User: The target is a virion structural protein, with this sequence: MWPFKKKKPVNPLYPNPQPCNFRLVSYRWKCKDGSNGYGHIYMQSNPGVDGDQLTKRDIDAIIGIIKRGIVSEYNSLGPDVTILSITYLSYMTESEFYA

The starting minibinder is: SPSRFFYVADPGSEAMRRAAIVDNFLRSAADRPPADPELRARRQRAIDLLDEALDEGMLKKIEEVIMDNGGDPDSDELIDAILEEALAAVTN

Every structure and binding change discussed here is computed by a model that judges predicted interfaces, not measured. What does M16A do?

Advisor: Met16, in the binder's first helix, rests against target Ile41, Ile66, Gly69 and Ile70. With alanine there, predicted affinity is far lower, and no reliable bound arrangement emerges. A methyl group is probably too short to fill this hydrophobic patch. The starting sequence remains the working design.

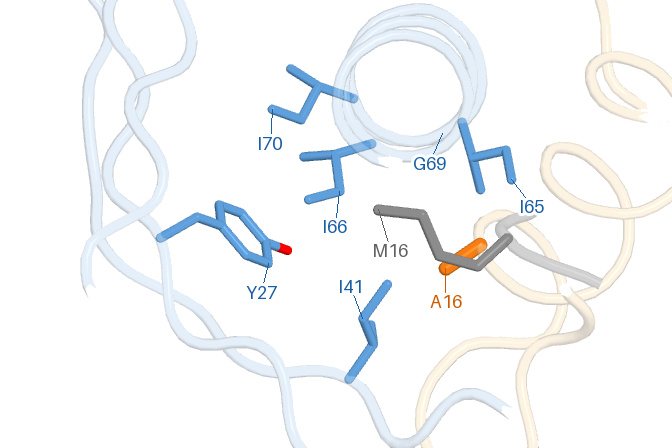
M16A beside target Ile41, Ile66, Gly69 and Ile70, with the old side chain gray, the new one orange and target residues blue. These views use one predicted model apiece and draw its polar contacts as dashes; some don't hold up in repeat predictions, and the text doesn't count them.

User: What about V8L, in the binder's N-terminal loop?

Advisor: Val8 touches target Ile41. This mutant ranks lower and is not kept. Leucine still reaches Ile41, but other contacts disappear, including binder Phe6 with target Ile62 and binder Arg4 with target Ser45. The longer side chain may nudge the loop out of place.

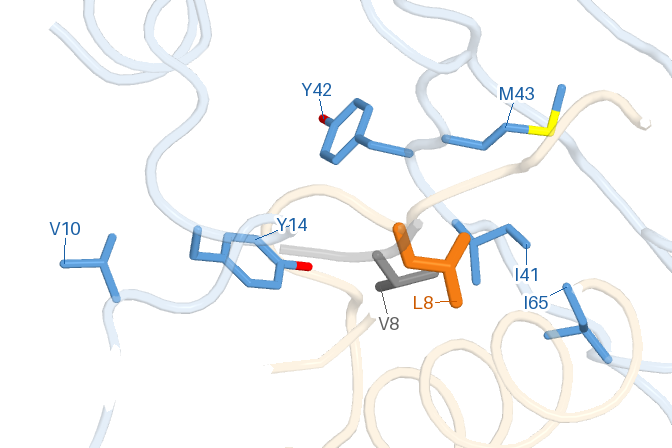
V8L near target Ile41, Tyr42 and Met43.

User: Binder Ala20, in the first helix, lies against target Ile65. How does A20L fare?

Advisor: It is predicted to destabilize the complex severely, so alanine stays. The binder can no longer be placed with confidence, which suggests that the helix sits too close to Ile65 to admit a bulky side chain.

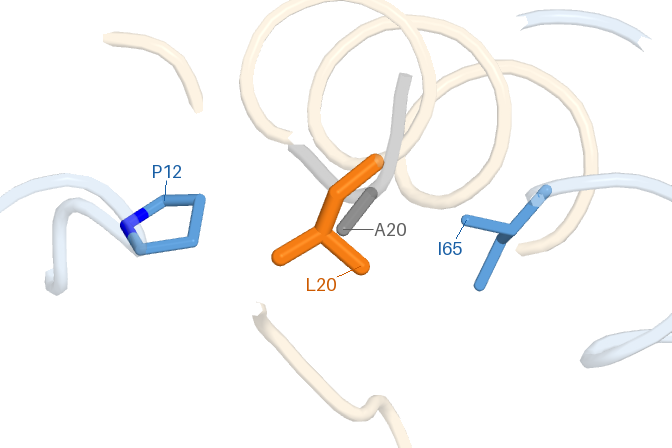
A20L with target Pro12 and Ile65.

User: What happens with F6D?

Advisor: Phe6, in the binder's N-terminal loop, nestles among target Met43, Ser45, Leu54, Asp58 and Ile62. Predicted affinity decreases, and the substitution is dropped. Aspartate touches only target Asn46, the binder shifts, and its neighboring Phe5 takes over Met43 and Ile62. A carboxylate probably suits neither the hydrophobic surface nor the nearby Asp58.

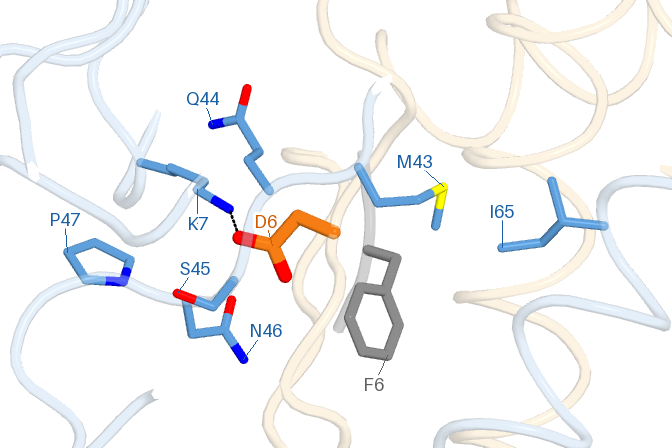
F6D alongside target Met43, Ser45 and Asn46.

User: And D31F, in the binder's first helix?

Advisor: Asp31 forms a salt bridge with target Arg57. The mutant ranks far below the working design and has no trustworthy binding geometry. Phenylalanine cannot replace the charge pairing, a plausible cause, though there are no reliable new contacts to confirm it.

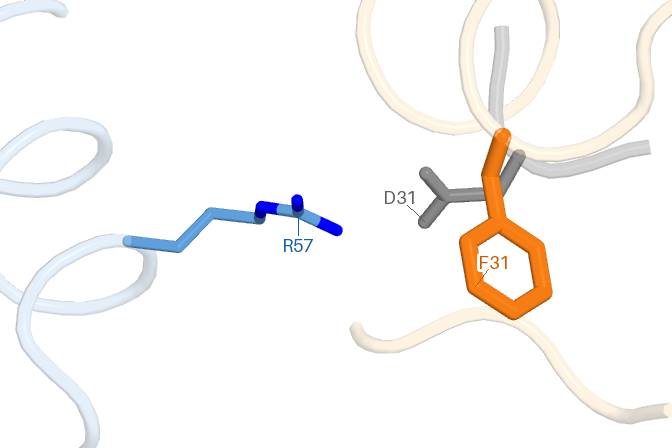
D31F next to target Arg57.

User: Binder Phe5 only grazes target Gln44, Ser45 and Asn46. What does F5Q do?

Advisor: Predicted affinity is higher, and this becomes the working design. Gln5 contacts target Leu13 and makes a backbone hydrogen bond to Asn46. Elsewhere, binder Val22 settles against target Arg68, while binder Glu56 loses its hydrogen bond to target Ser72. A polar residue may suit this loop position better than a ring with little to bury against.

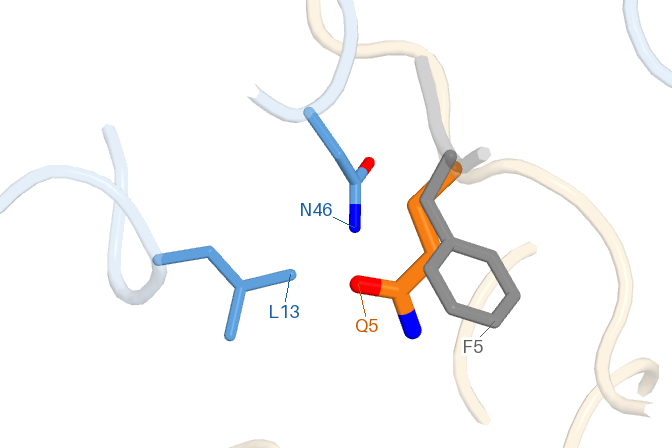
F5Q with target Leu13 and Asn46.

User: How does R4S+N24G compare with that?

Advisor: Binder Arg4 forms a salt bridge with target Asp58, touches Ser45 and hydrogen-bonds to the Gln53 backbone, although it lies near the target's like-charged Arg23. Binder Asn24, in the first helix, just brushes target Ile65. Predicted affinity decreases sharply, so neither substitution is retained. Neither new residue holds a steady contact, the binder moves, and its Phe6 loses target Ser45 and Leu54. Removing the arginine anchor could be responsible, as could a helix-loosening glycine; the mutant cannot separate them.

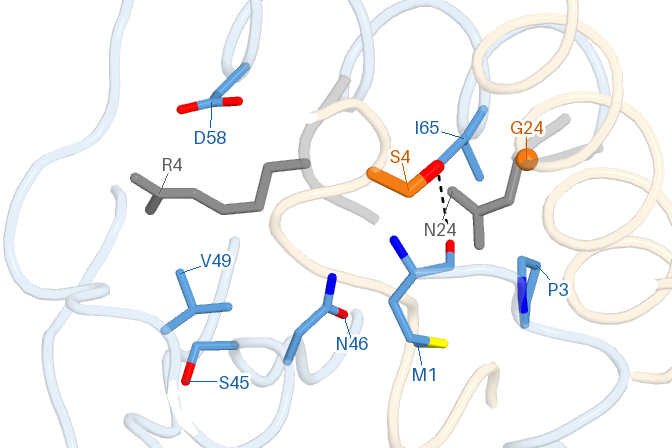
R4S+N24G with target Ser45, Asp58 and Ile65.

User: What about D10R?

Advisor: Asp10, in the binder's loop, leans on target Tyr42 and has a backbone hydrogen bond to Tyr98. The substitution is predicted to destabilize the complex and is set aside. Arginine keeps the hydrogen bond, and binder Pro11 gains contact with Tyr98, but the Tyr42 contact is gone. That loss or the reversed charge may be the cost.

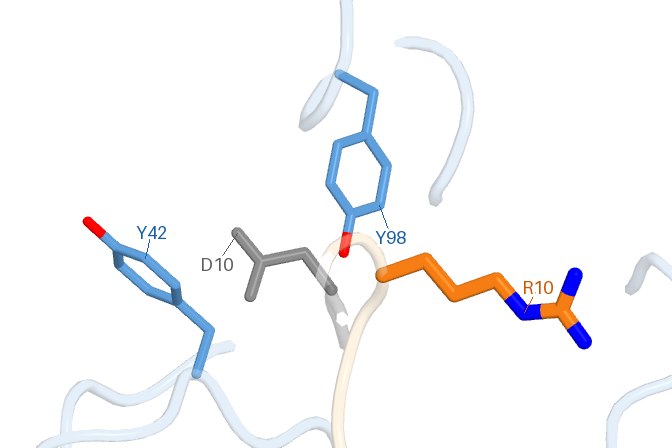
D10R near target Tyr42 and Tyr98.

User: Binder Tyr7 touches target Asn11, Leu13 and Gln44, and its backbone hydrogen-bonds to that of Gln44. What follows from Y7G?

Advisor: Predicted affinity is lower, so tyrosine stays. Glycine preserves the backbone bond but none of the packing. New hydrogen bonds from binder Val8 and Asp10 apparently cannot make up for the missing ring and a floppier loop.

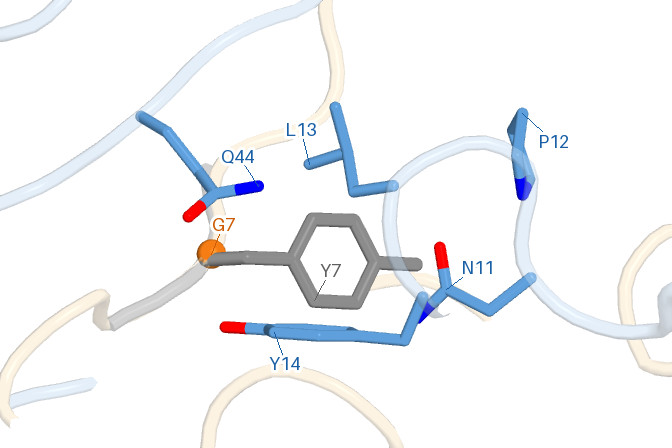
Y7G beside target Asn11, Leu13 and Gln44.

User: What is predicted for R17W?

Advisor: Arg17, in the binder's first helix, has no persistent target contact. The mutant ranks much lower and is discarded. Tryptophan reaches target Pro9, and binder Glu14 gains a salt bridge with target Lys6. These added contacts do not explain the decline.

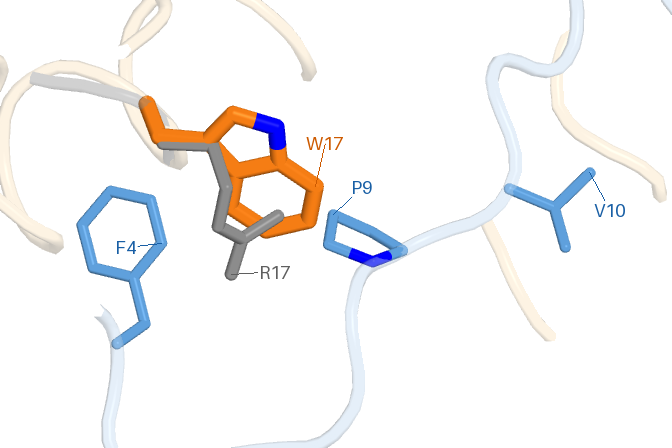
R17W with target Phe4, Pro9 and Val10.

User: And F6R?

Advisor: In the working design, binder Phe6 contacts target Ser45, Leu54, Asp58, Ala61 and Ile62. Predicted affinity is far lower with arginine, so the ring stays. Arg6 merely skims target Met43, Gln44 and Asn46, and the binder repositions. Since both charges lose here, the site seems to need a hydrophobic occupant.

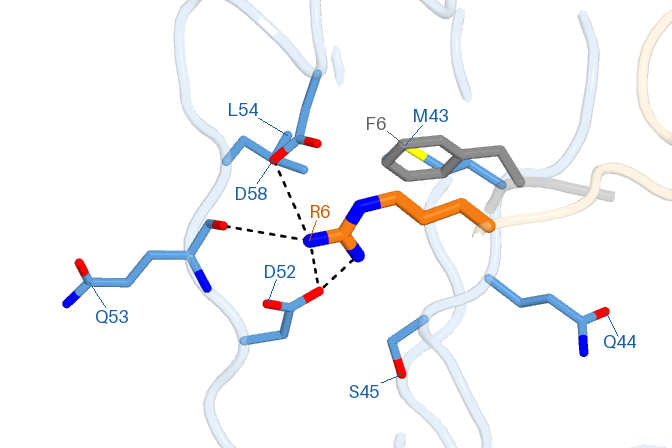
F6R among target Met43, Ser45, Leu54 and Asp58.

User: How does A15N+M16F do?

Advisor: In the binder's first helix, Ala15 touches target Glu73, while Met16 meets target Ile66, Gly69 and Ile70. The pair is predicted to stabilize the complex and joins the working design. Asn15 hydrogen-bonds to target Ser72 and Glu73. Phe16 keeps methionine's partners and adds target Tyr27, Ile41 and Glu73. Fuller coverage of the hydrophobic patch and polar bonds at its rim could both help, but neither substitution is tested alone.

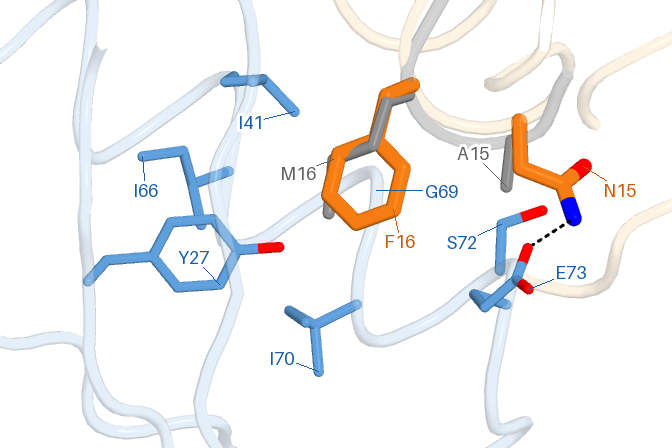
A15N+M16F with target Tyr27, Ile41, Ile66, Ile70, Ser72 and Glu73.

User: Binder Val22, on the same helix, rests against target Arg68. What about V22Q?

Advisor: Predicted affinity decreases, and valine is retained. Glutamine makes only glancing contact with Arg68. A compact nonpolar group probably fits better along the arginine's hydrocarbon stem.

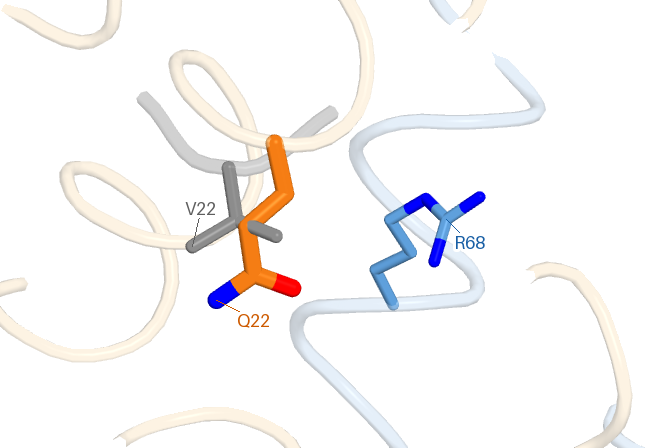
V22Q beside target Arg68.

User: What does Q5P+F16A do?

Advisor: Binder Gln5 has a backbone hydrogen bond to target Asn46, and binder Phe16 covers the patch around target Ile41, Ile66 and Ile70. This mutant ranks far lower, leaving the working design unchanged. Pro5 loses the hydrogen bond, and Ala16 only brushes target Ile65. Given M16A, emptying the patch is a likely cause, though proline may also distort the loop.

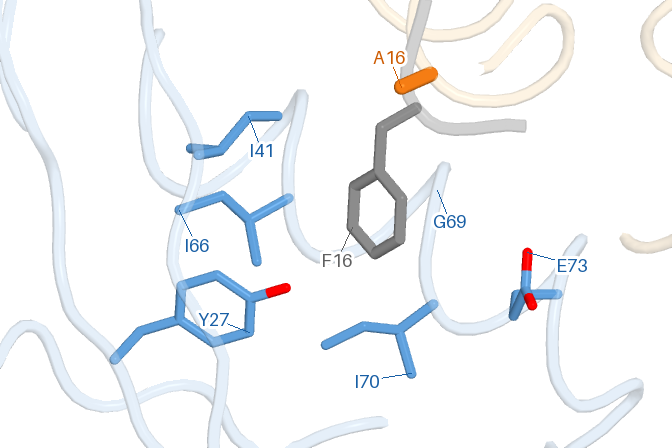
F16A with target Tyr27, Ile41, Ile66 and Ile70.

User: What happens with A19E?

Advisor: Ala19, in the binder's first helix, sits against target Arg68. Predicted affinity decreases steeply, so alanine remains. Glutamate does form a salt bridge with Arg68 and a hydrogen bond to target Ser72. However, binder Val22 and Leu59 lose their hold on Arg68, and binder Phe16 loses target Glu73. The new polar bonds seem to displace more valuable packing.

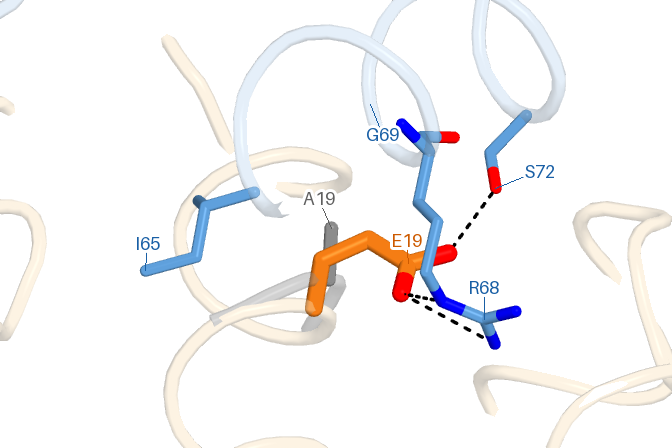
A19E near target Arg68, Gly69 and Ser72.

User: And D23E, one helical turn along?

Advisor: Binder Asp23 touches target Ile65 and forms a salt bridge with Arg68. Predicted affinity increases, and the substitution enters the working design. Glutamate keeps both interactions and also reaches target Gly64, although binder Met67 loses contact with target Val10. The extra methylene likely adds packing while preserving the charge pair.

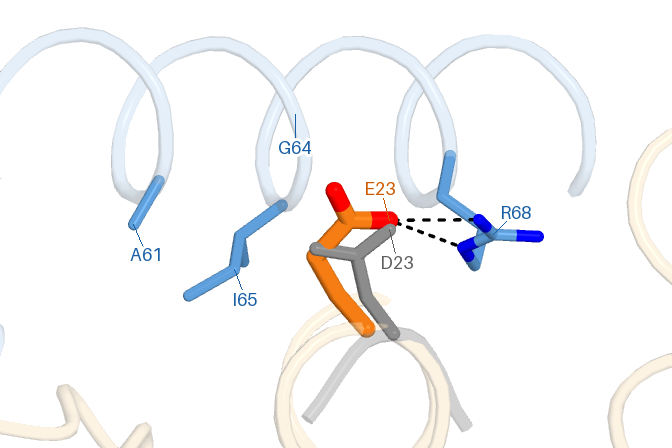
D23E alongside target Gly64, Ile65 and Arg68.

User: Binder Ala9, in the loop, touches target Glu94. How does A9S fare?

Advisor: Predicted affinity is essentially unchanged, and the working design keeps alanine. Serine adds hydrogen bonds to target Gln44 and Glu94, and binder Pro11 meets target Tyr98. Those bonds may only repay the cost of taking the hydroxyl out of water.

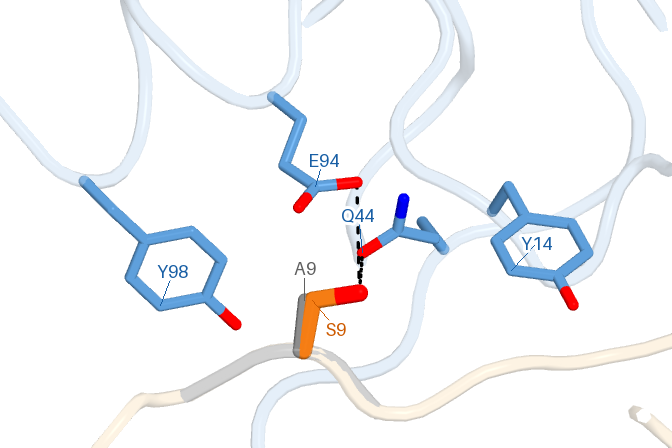
A9S with target Gln44, Glu94 and Tyr98.

User: What about R4Y+D68E?

Advisor: Binder Arg4 pairs with target Asp58, touches Ser45 and hydrogen-bonds to the backbones of Asp50 and Gln53. Binder Asp68, in the third helix, scarcely reaches target Lys7. The mutant ranks lower and is not adopted. Tyr4 only grazes Asp58, and Glu68 has no lasting target contact. Losing arginine's polar network is the likelier cause, although neither substitution is isolated.

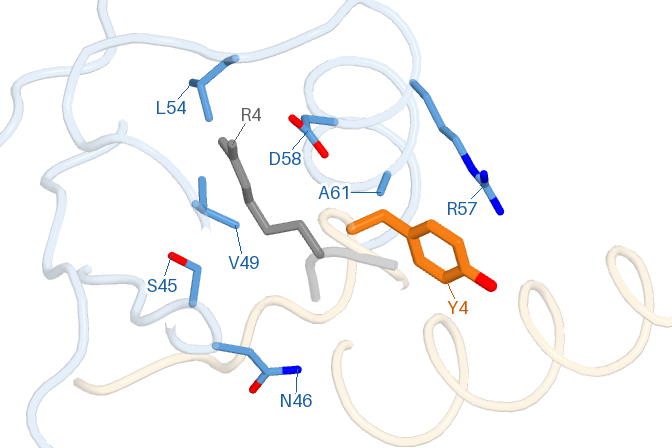
R4Y near target Ser45, Leu54 and Asp58.

User: Which design is best overall?

Advisor: The one carrying F5Q+A15N+M16F+D23E, which ranks far higher than the start and has a confidently predicted interface. Its sequence is: SPSRQFYVADPGSENFRRAAIVENFLRSAADRPPADPELRARRQRAIDLLDEALDEGMLKKIEEVIMDNGGDPDSDELIDAILEEALAAVTN

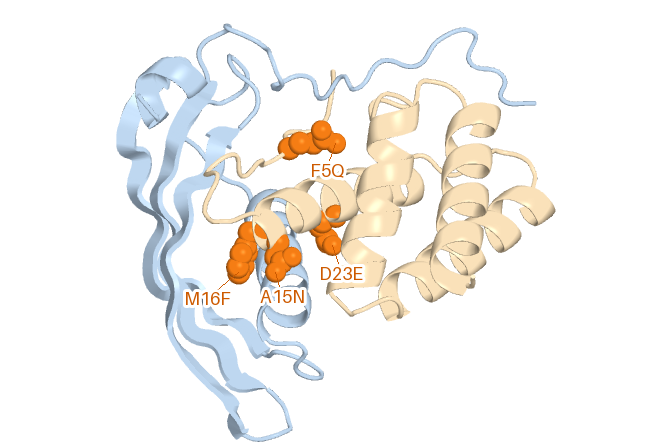
The whole final complex, with the target pale blue, the binder pale orange and side chains that differ from the start as orange spheres.

User: What does this target want from a binder?

Advisor: In the binder's N-terminal loop, the predictions favor Phe6 against target Leu54 and Ile62, Tyr7 along target Leu13 and Gln44, and a compact Val8 on target Ile41. Glutamine is preferred to phenylalanine at position 5, and aspartate to arginine at 10. Binder Arg4 appears useful opposite target Asp58, though it is only ever changed alongside another residue.

In the first helix, they favor a large hydrophobic side chain at position 16 for target Ile41, Ile66 and Ile70, with phenylalanine plus a hydrogen-bonding Asn15 the best combination tried. Binder positions 19 and 20 do best small, and 22 nonpolar. Acidic residues at binder positions 23 and 31 pair with target Arg68 and Arg57, respectively.

The predictions disfavor charge at binder position 6, stripping the side chain from 7 or 16, bulk at 19 or 20, tryptophan at 17 and phenylalanine at 31. An added hydrogen bond or salt bridge does not by itself raise predicted affinity, especially when it comes at the expense of existing packing.